# Side-chain edits to a minibinder against CutA

A loop tyrosine, flanked by proline and alanine, marked one end of the binding site on the divalent-cation tolerance protein CutA from Pseudomonadota. From there the site ran across a helical surface bearing glutamines, alanines and an isoleucine.

Target sequence: MRDYLLILCNCPDEATATAISTQLLQQRLVACVNRLPAVQSSYIWQGKLEQAVEIQLQLKAPKRNFTAIEQAISAIHPYAVPEIIAVEFCQLNQAYAAWINEVTCD

Starting minibinder, 73 residues: PKKLSEEEWREKLLAYIREMINELRNAVKNGASKEKIDRLAEAIYQLLEQVEGLGGGKEKQELKKEVEEILAQ

Predicted structure:
């Protein structure tokens, strides 16, 4: 049985977002990349509130590809620990699932 | 989140590229389709351009030569 993921990764700039997007598509690890510009990120770092404007990548991929996707993003991303998190699809239309399988098949 | 130094980032990227080159070598050895071999090689070339942007021009040339030698087999 095939499962599918929505994978989220925040990038500090357009160059990082482009490098990750093109690499993941070139390796046929993901079917689709959506890019959301100007995401406001807030977090506590070393006891202080930090804020940054980031770019969020939303990746649609078969679950089986997660480890390879994580490895590629981690290699390309300028952070020591990049955010790479996933949500499994509970439902999706059959035609879309078939398309994901087709474009990510070796 | 801690941003890596240029050197740390370059070395992490190079380690991944070497793994990709090993995958390419295995694909050639195992008789993978030309389409798959070309796809792996193109993915490696894209990563090598990023290495050059991180100050790895020498490493880019060395690894590119290795890829070309694999493809010539």
């Amino acid at each position: 049985m095939r499962d599918y993921l929505l994978i989220l990764c925040n990038c500090p700039d357009e160059a990082t977002a482009t490098a990750i997007s093109t690499q993941l598509l070139q390796q046929r690890l993901v079917a689709c990349v959506n890019r959301l510009p100007a995401v406001q990120s807030s977090y506590i770092w070393q006891g202080k509130l930090e804020q940054a404007v980031e770019i969020q990548l939303q990746l649609k991929a078969p679950k089986r590809n997660f480890t390879a996707i994580e490895q590629a993003i981690s290699a390309i991303h300028p952070y020591a620990v990049p955010e790479i998190i996933a949500v499994e699809f509970c439902q999706l239309n059959q035609a879309y699932a078939a398309w994901i399988n087709e474009v990510t098949c070796d | 989140p801690k941003k890596l130094s240029e050197e740390e980032w370059r070395e992490k990227l190079l380690a991944y590229i070497r793994e990709m080159i090993n995958e390419l070598r295995n694909a050639v050895k195992n008789g993978a389709s030309k389409e798959k071999i070309d796809r792996l090689a193109e993915a490696i070339y894209q990563l090598l351009e990023q290495v050059e942007g991180l100050g790895g021009g020498k490493e880019k040339q060395e690894l590119k030569k290795e890829v070309e030698e694999i493809l010539a087999q």

All structures and effects on binding were computed, and none was measured. Each design was made from the running best, initially the starting minibinder, and compared with it.

## 1. p.Leu4His and p.Lys12His

Binder Leu4 lay along target loop residues Pro78, Tyr79 and Ala80, while Lys12, in the binder's first helix, hydrogen-bonded to the target backbone at Ser74, His77 and Tyr79. Much weaker binding was computed with both changed to histidine. No reliable pose emerged, and the loss could not be assigned to either edit. Both were dropped.

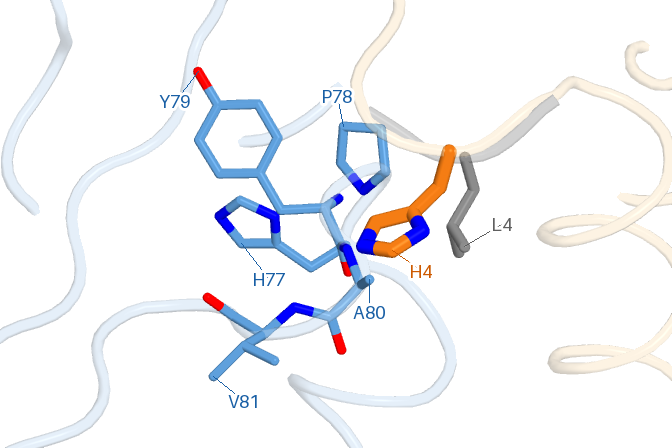
p.Leu4His overlaid on the earlier pose near target Pro78, Tyr79 and Ala80, with the old side chain gray, the new one orange and target residues blue. Dashes in these pictures mark polar contacts in a single prediction; the description keeps to bonds found in a majority of the models.

## 2. p.Gln50Val

Gln50, in the binder's second helix, hydrogen-bonded to the backbone of target Ile76. With valine installed, the design was predicted to be a far inferior binder and was discarded. Valine made no lasting target contact, probably because it is shorter and lacks an amide to donate that bond.

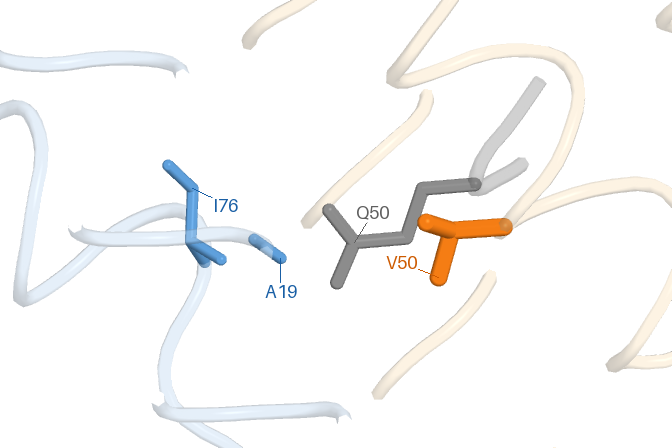
p.Gln50Val with target Ala19 and Ile76.

## 3. p.Trp9Tyr

Trp9, in the binder's first helix, hydrogen-bonded to the backbone of target Ile76 and rested against His77 and Pro78. With tyrosine included, the design was expected to underperform the running best by a wide margin, so tryptophan stayed. Tyrosine kept all these partners. Packing shifted around binder Lys12 and Tyr16, but the contacts did not clearly explain the loss.

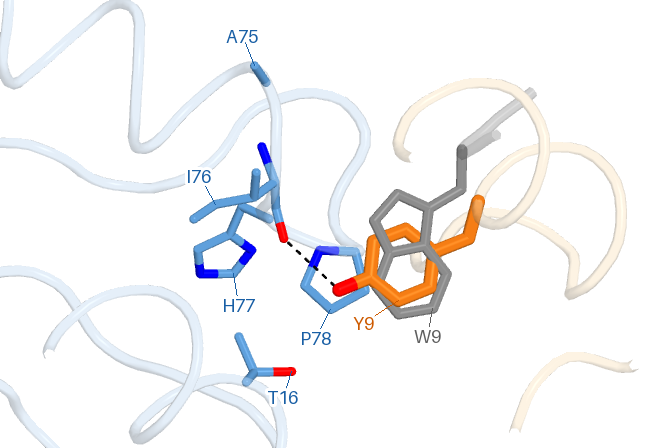
p.Trp9Tyr with target Ile76, His77 and Pro78.

## 4. p.Gln46Thr

Gln46, in the binder's second helix, leaned on target Gln26. Threonine left predicted binding essentially as it was and was not adopted. Its new hydrogen bond to target Gln26 may have done little more than replace bonds to water.

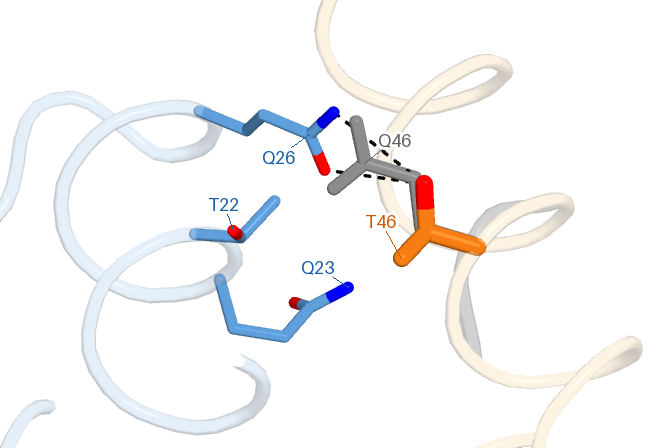
p.Gln46Thr with target Thr22, Gln23 and Gln26.

## 5. p.Tyr16Leu

Tyr16, in the binder's first helix, hydrogen-bonded to target Gln27 and covered Gln71, Ala72 and Ala75. The computed verdict on leucine was greatly reduced binding, and the edit was dropped. The design could not be placed with confidence. Leucine has neither a hydroxyl nor a flat ring, so it plausibly sacrificed both the bond and the fit over the small alanines.

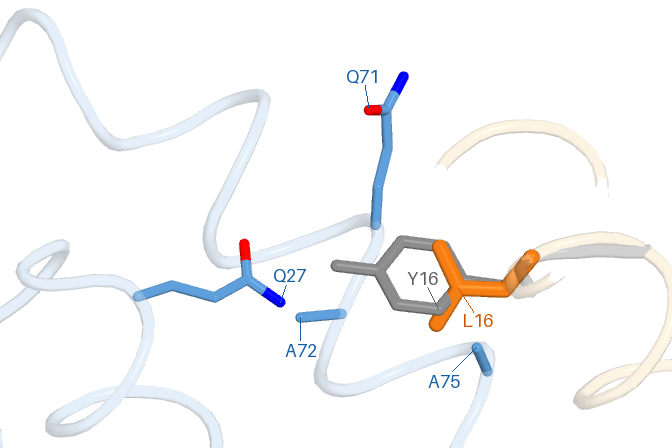
p.Tyr16Leu overlaid on the earlier pose, with target Gln27, Gln71, Ala72 and Ala75.

## 6. p.Pro1Gly and p.Leu13Ala

The binder's terminal Pro1 sat against target Tyr43 and Tyr79, while its first-helix Leu13 only grazed target Ala75 and Ile76. Essentially unaltered binding was computed for the pair, and neither edit was kept. Glycine hydrogen-bonded through its backbone to target Tyr43, alanine brushed Ala75, and binder Lys36 gained a salt bridge to target Asp106. These gains may have offset the lost packing.

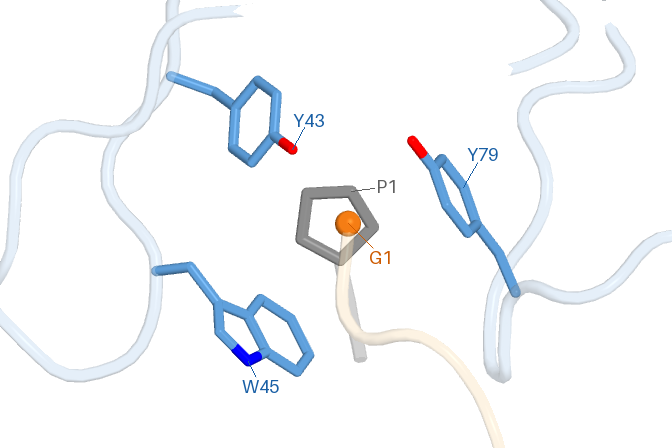
p.Pro1Gly with target Tyr43, Trp45 and Tyr79.

## 7. p.Gln46Met

Binder Gln46, which contacted target Gln26, became methionine. With this edit installed, the design was predicted to be a superior binder and became the running best. Methionine reached target Thr22 as well as Gln26. Since the short, polar threonine had brought no gain, flexible nonpolar reach seemed more useful here than an added hydrogen bond.

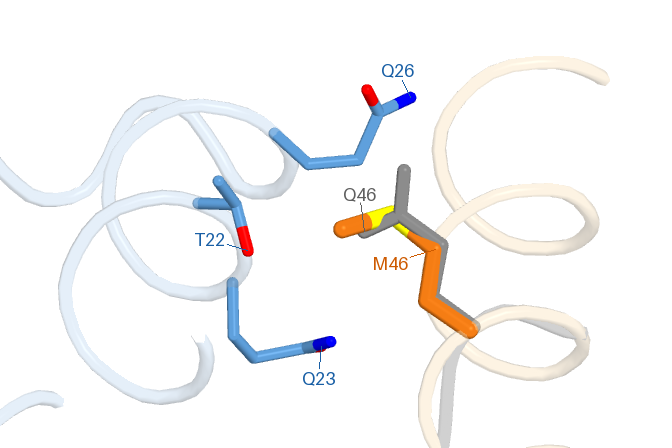
p.Gln46Met with target Thr22, Gln23 and Gln26.

## 8. p.Glu19Phe

Glu19, in the binder's first helix, had no persistent partner on the target. With phenylalanine included, the design was expected to outbind the running best, and the edit was carried forward. The ring settled against target Gln71, probably extending the buried surface beside binder Tyr16. A salt bridge also appeared between binder Lys36 and target Asp106.

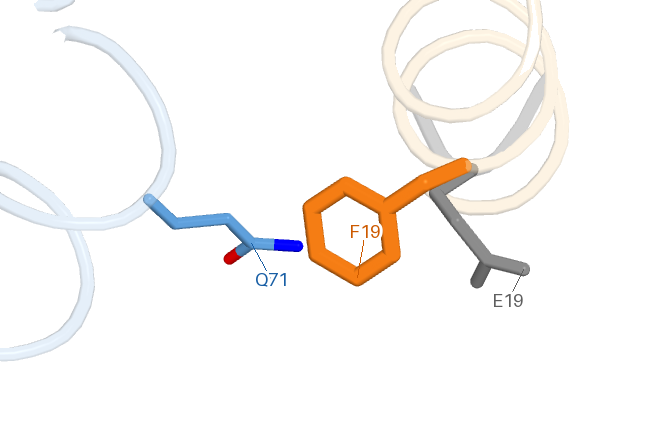
p.Glu19Phe with target Gln71.

## 9. p.Lys2Asn

Lys2, in the binder's opening loop, touched target Trp45 and shared a backbone hydrogen bond with Ala80. Asparagine left modelled binding about where it was and was not retained. It preserved those contacts, met target Tyr79 and added hydrogen bonds to the backbone of Ala80 and Val81. The cost of shedding water may have cancelled their benefit.

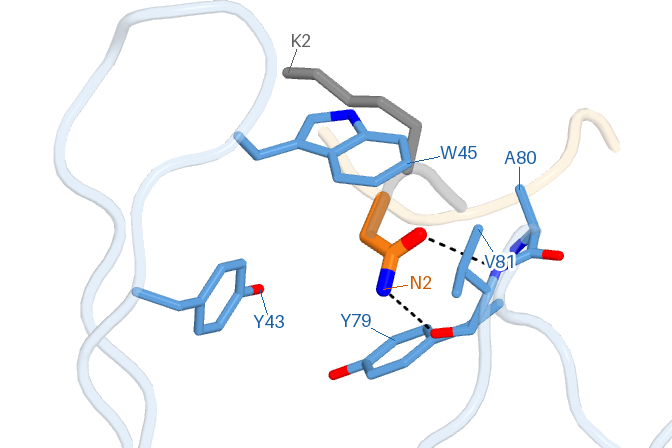
p.Lys2Asn with target Trp45, Tyr79, Ala80 and Val81.

## 10. p.Lys3Arg and p.Trp9Arg

Binder loop residue Lys3 lay against target Tyr79, and binder Trp9 still engaged target Ile76, His77 and Pro78. The predicted verdict on the two arginines was improved binding, and both entered the running best.

Binder Arg3 spanned target Pro12 and Tyr79, whereas binder Arg9 touched only Pro78, without the bond to Ile76. The broad guanidinium group at position 3 may have improved packing, but neither edit was tested alone. Tryptophan was evidently dispensable in this combination, despite the earlier result with tyrosine.

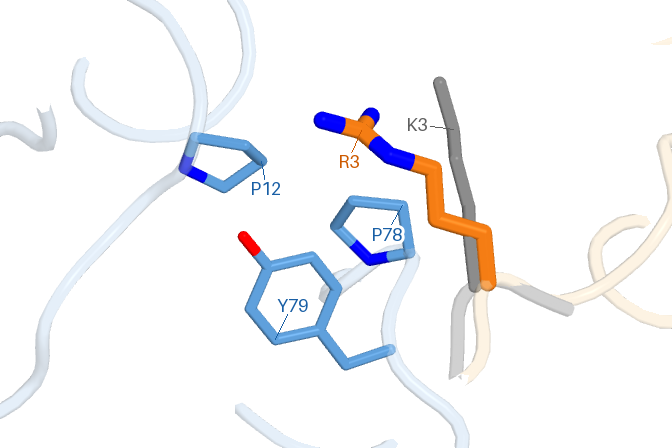
p.Lys3Arg with target Pro12, Pro78 and Tyr79.

## 11. p.Lys12Gln and p.Phe19Trp

Binder Lys12 hydrogen-bonded to the backbone of target Ser74 and contacted Ala75, while binder Phe19 rested on target Gln71. Far weaker binding was computed for these edits, and both were discarded. No dependable pose was obtained. Glutamine removed a charge suited to backbone carbonyls, and tryptophan added bulk; either could have been responsible.

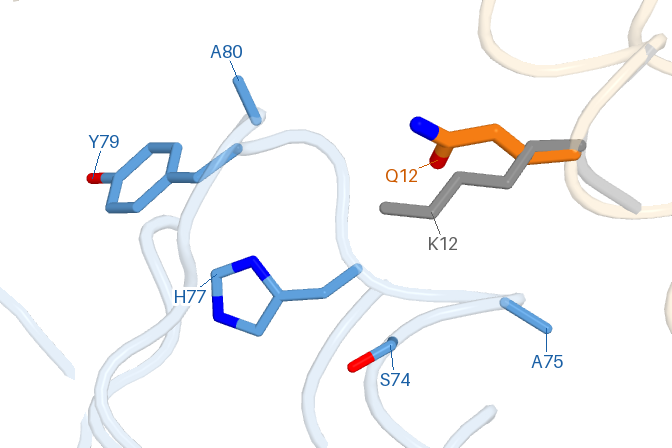
p.Lys12Gln overlaid on the earlier pose, with target Ser74, Ala75, His77 and Tyr79.

## 12. p.Leu4Arg and p.Lys36Arg

Binder Leu4 lined target Pro78, Tyr79 and Ala80, while Lys36, in the binder's second helix, scarcely reached target Asp106. With both arginines installed, the design was predicted to be an equivalent binder and was not adopted. Binder Arg4 kept the backbone bond to target Pro78 but lost the packing against it, and binder Arg36 formed a salt bridge with Asp106. Gain and loss may have balanced.

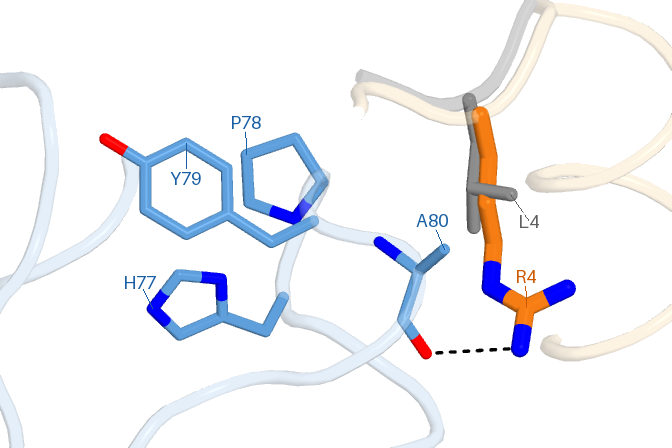
p.Leu4Arg with target Pro78, Tyr79 and Ala80.

## 13. p.Leu13Asp

Binder Leu13 made only glancing contact with target Ala75 and Ile76. With aspartate included, predicted binding fell far short of the running best, so leucine stayed. Aspartate still grazed Ala75, and the contacts offered little explanation. Because alanine had been tolerated alongside p.Pro1Gly, the likelier problem was a charge in nonpolar surroundings or a destabilized helix, rather than lost bulk.

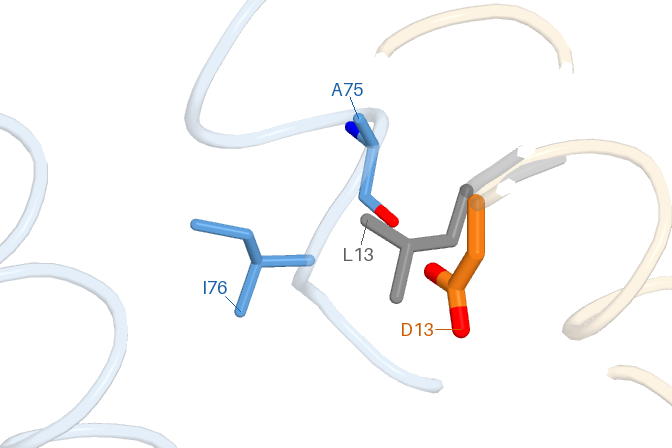
p.Leu13Asp with target Ala75 and Ile76.

## 14. p.Glu42Lys

Glu42, in the binder's second helix, lay against target Gln26. Reversing its charge left predicted binding essentially as it was, and the edit was not kept. Lysine made the same contact, suggesting that this neutral partner had little preference for either charge.

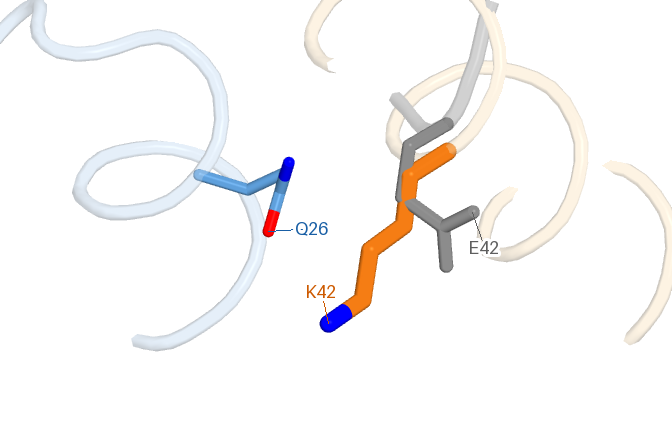
p.Glu42Lys with target Gln26.

## 15. p.Leu47Lys

Leu47, in the binder's second helix, nestled against target Gln23 and Ile76. The computed verdict on lysine was sharply reduced binding, and leucine was retained. Lysine hydrogen-bonded to Gln23 but lost Ile76, and the backbone of binder Ala43 lost its own bond to Gln23. A charged group probably fitted poorly where leucine had covered the hydrophobic isoleucine.

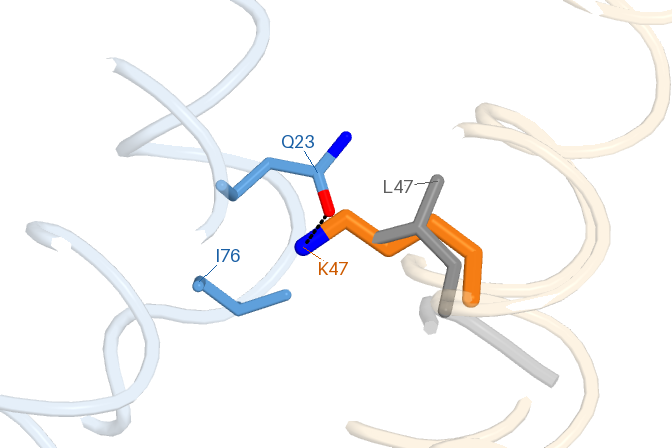
p.Leu47Lys with target Gln23 and Ile76.

## 16. p.Leu4Met and p.Arg39Ala

Binder Leu4 followed the target loop from Pro78 to Ala80. Arg39, in the binder's second helix, touched target Gln26 and the like-charged Arg28 and formed a salt bridge with Asp106. Weaker binding was computed for the pair, which was dropped. Methionine preserved the loop contacts, whereas alanine merely brushed Gln26. The lost arginine contacts were thus the likelier cause, although no design isolated that edit.

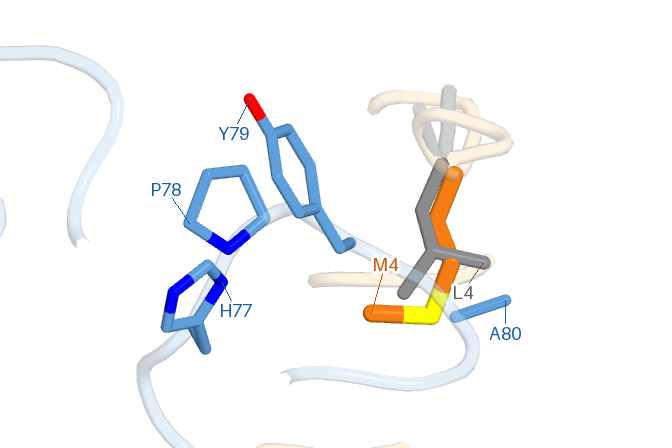
p.Leu4Met with target Pro78, Tyr79 and Ala80.

## Final design and target preferences

The overall best was design 10, carrying p.Lys3Arg, p.Trp9Arg, p.Glu19Phe and p.Gln46Met. Its interface was modelled with confidence, and it was predicted to bind far better than the starting minibinder.

Final sequence: PKRLSEEERREKLLAYIRFMINELRNAVKNGASKEKIDRLAEAIYMLLEQVEGLGGGKEKQELKKEVEEILAQ

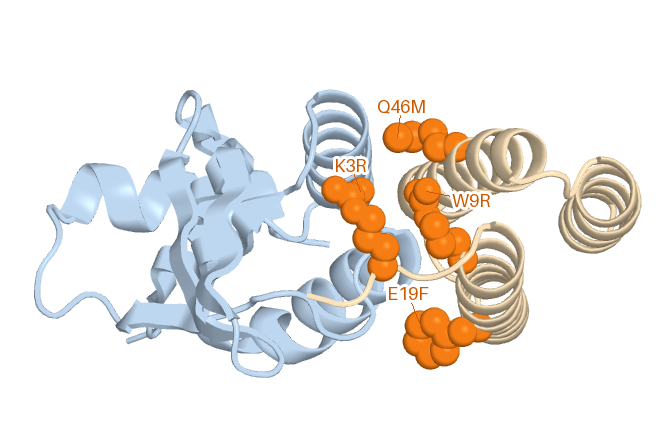
The final complex, with the target pale blue, the binder pale orange and side chains that differ from the start as orange spheres.

On the target's helical surface, the predictions favored a hydrogen-bonding aromatic at binder position 16, a nonpolar side chain at 47 against target Ile76, and glutamine over valine at 50, although that residue made no steady contact in the final model. They also rewarded wider nonpolar coverage, with binder Phe19 on target Gln71 and binder Met46 across target Thr22 and Gln26.

Around the target's Tyr79 loop, the favored design combined backbone hydrogen bonds from binder positions 2 and 4 with arginines at 3 and 9. Paired edits suggested, less firmly, keeping binder Lys12 near the backbone of target Ser74 and binder Arg39 beside target Asp106. The predictions argued against aspartate at binder position 13, lysine at 47, leucine at 16 and tyrosine at 9, and gave no clear reward for extra hydrogen bonds at 2 or 46.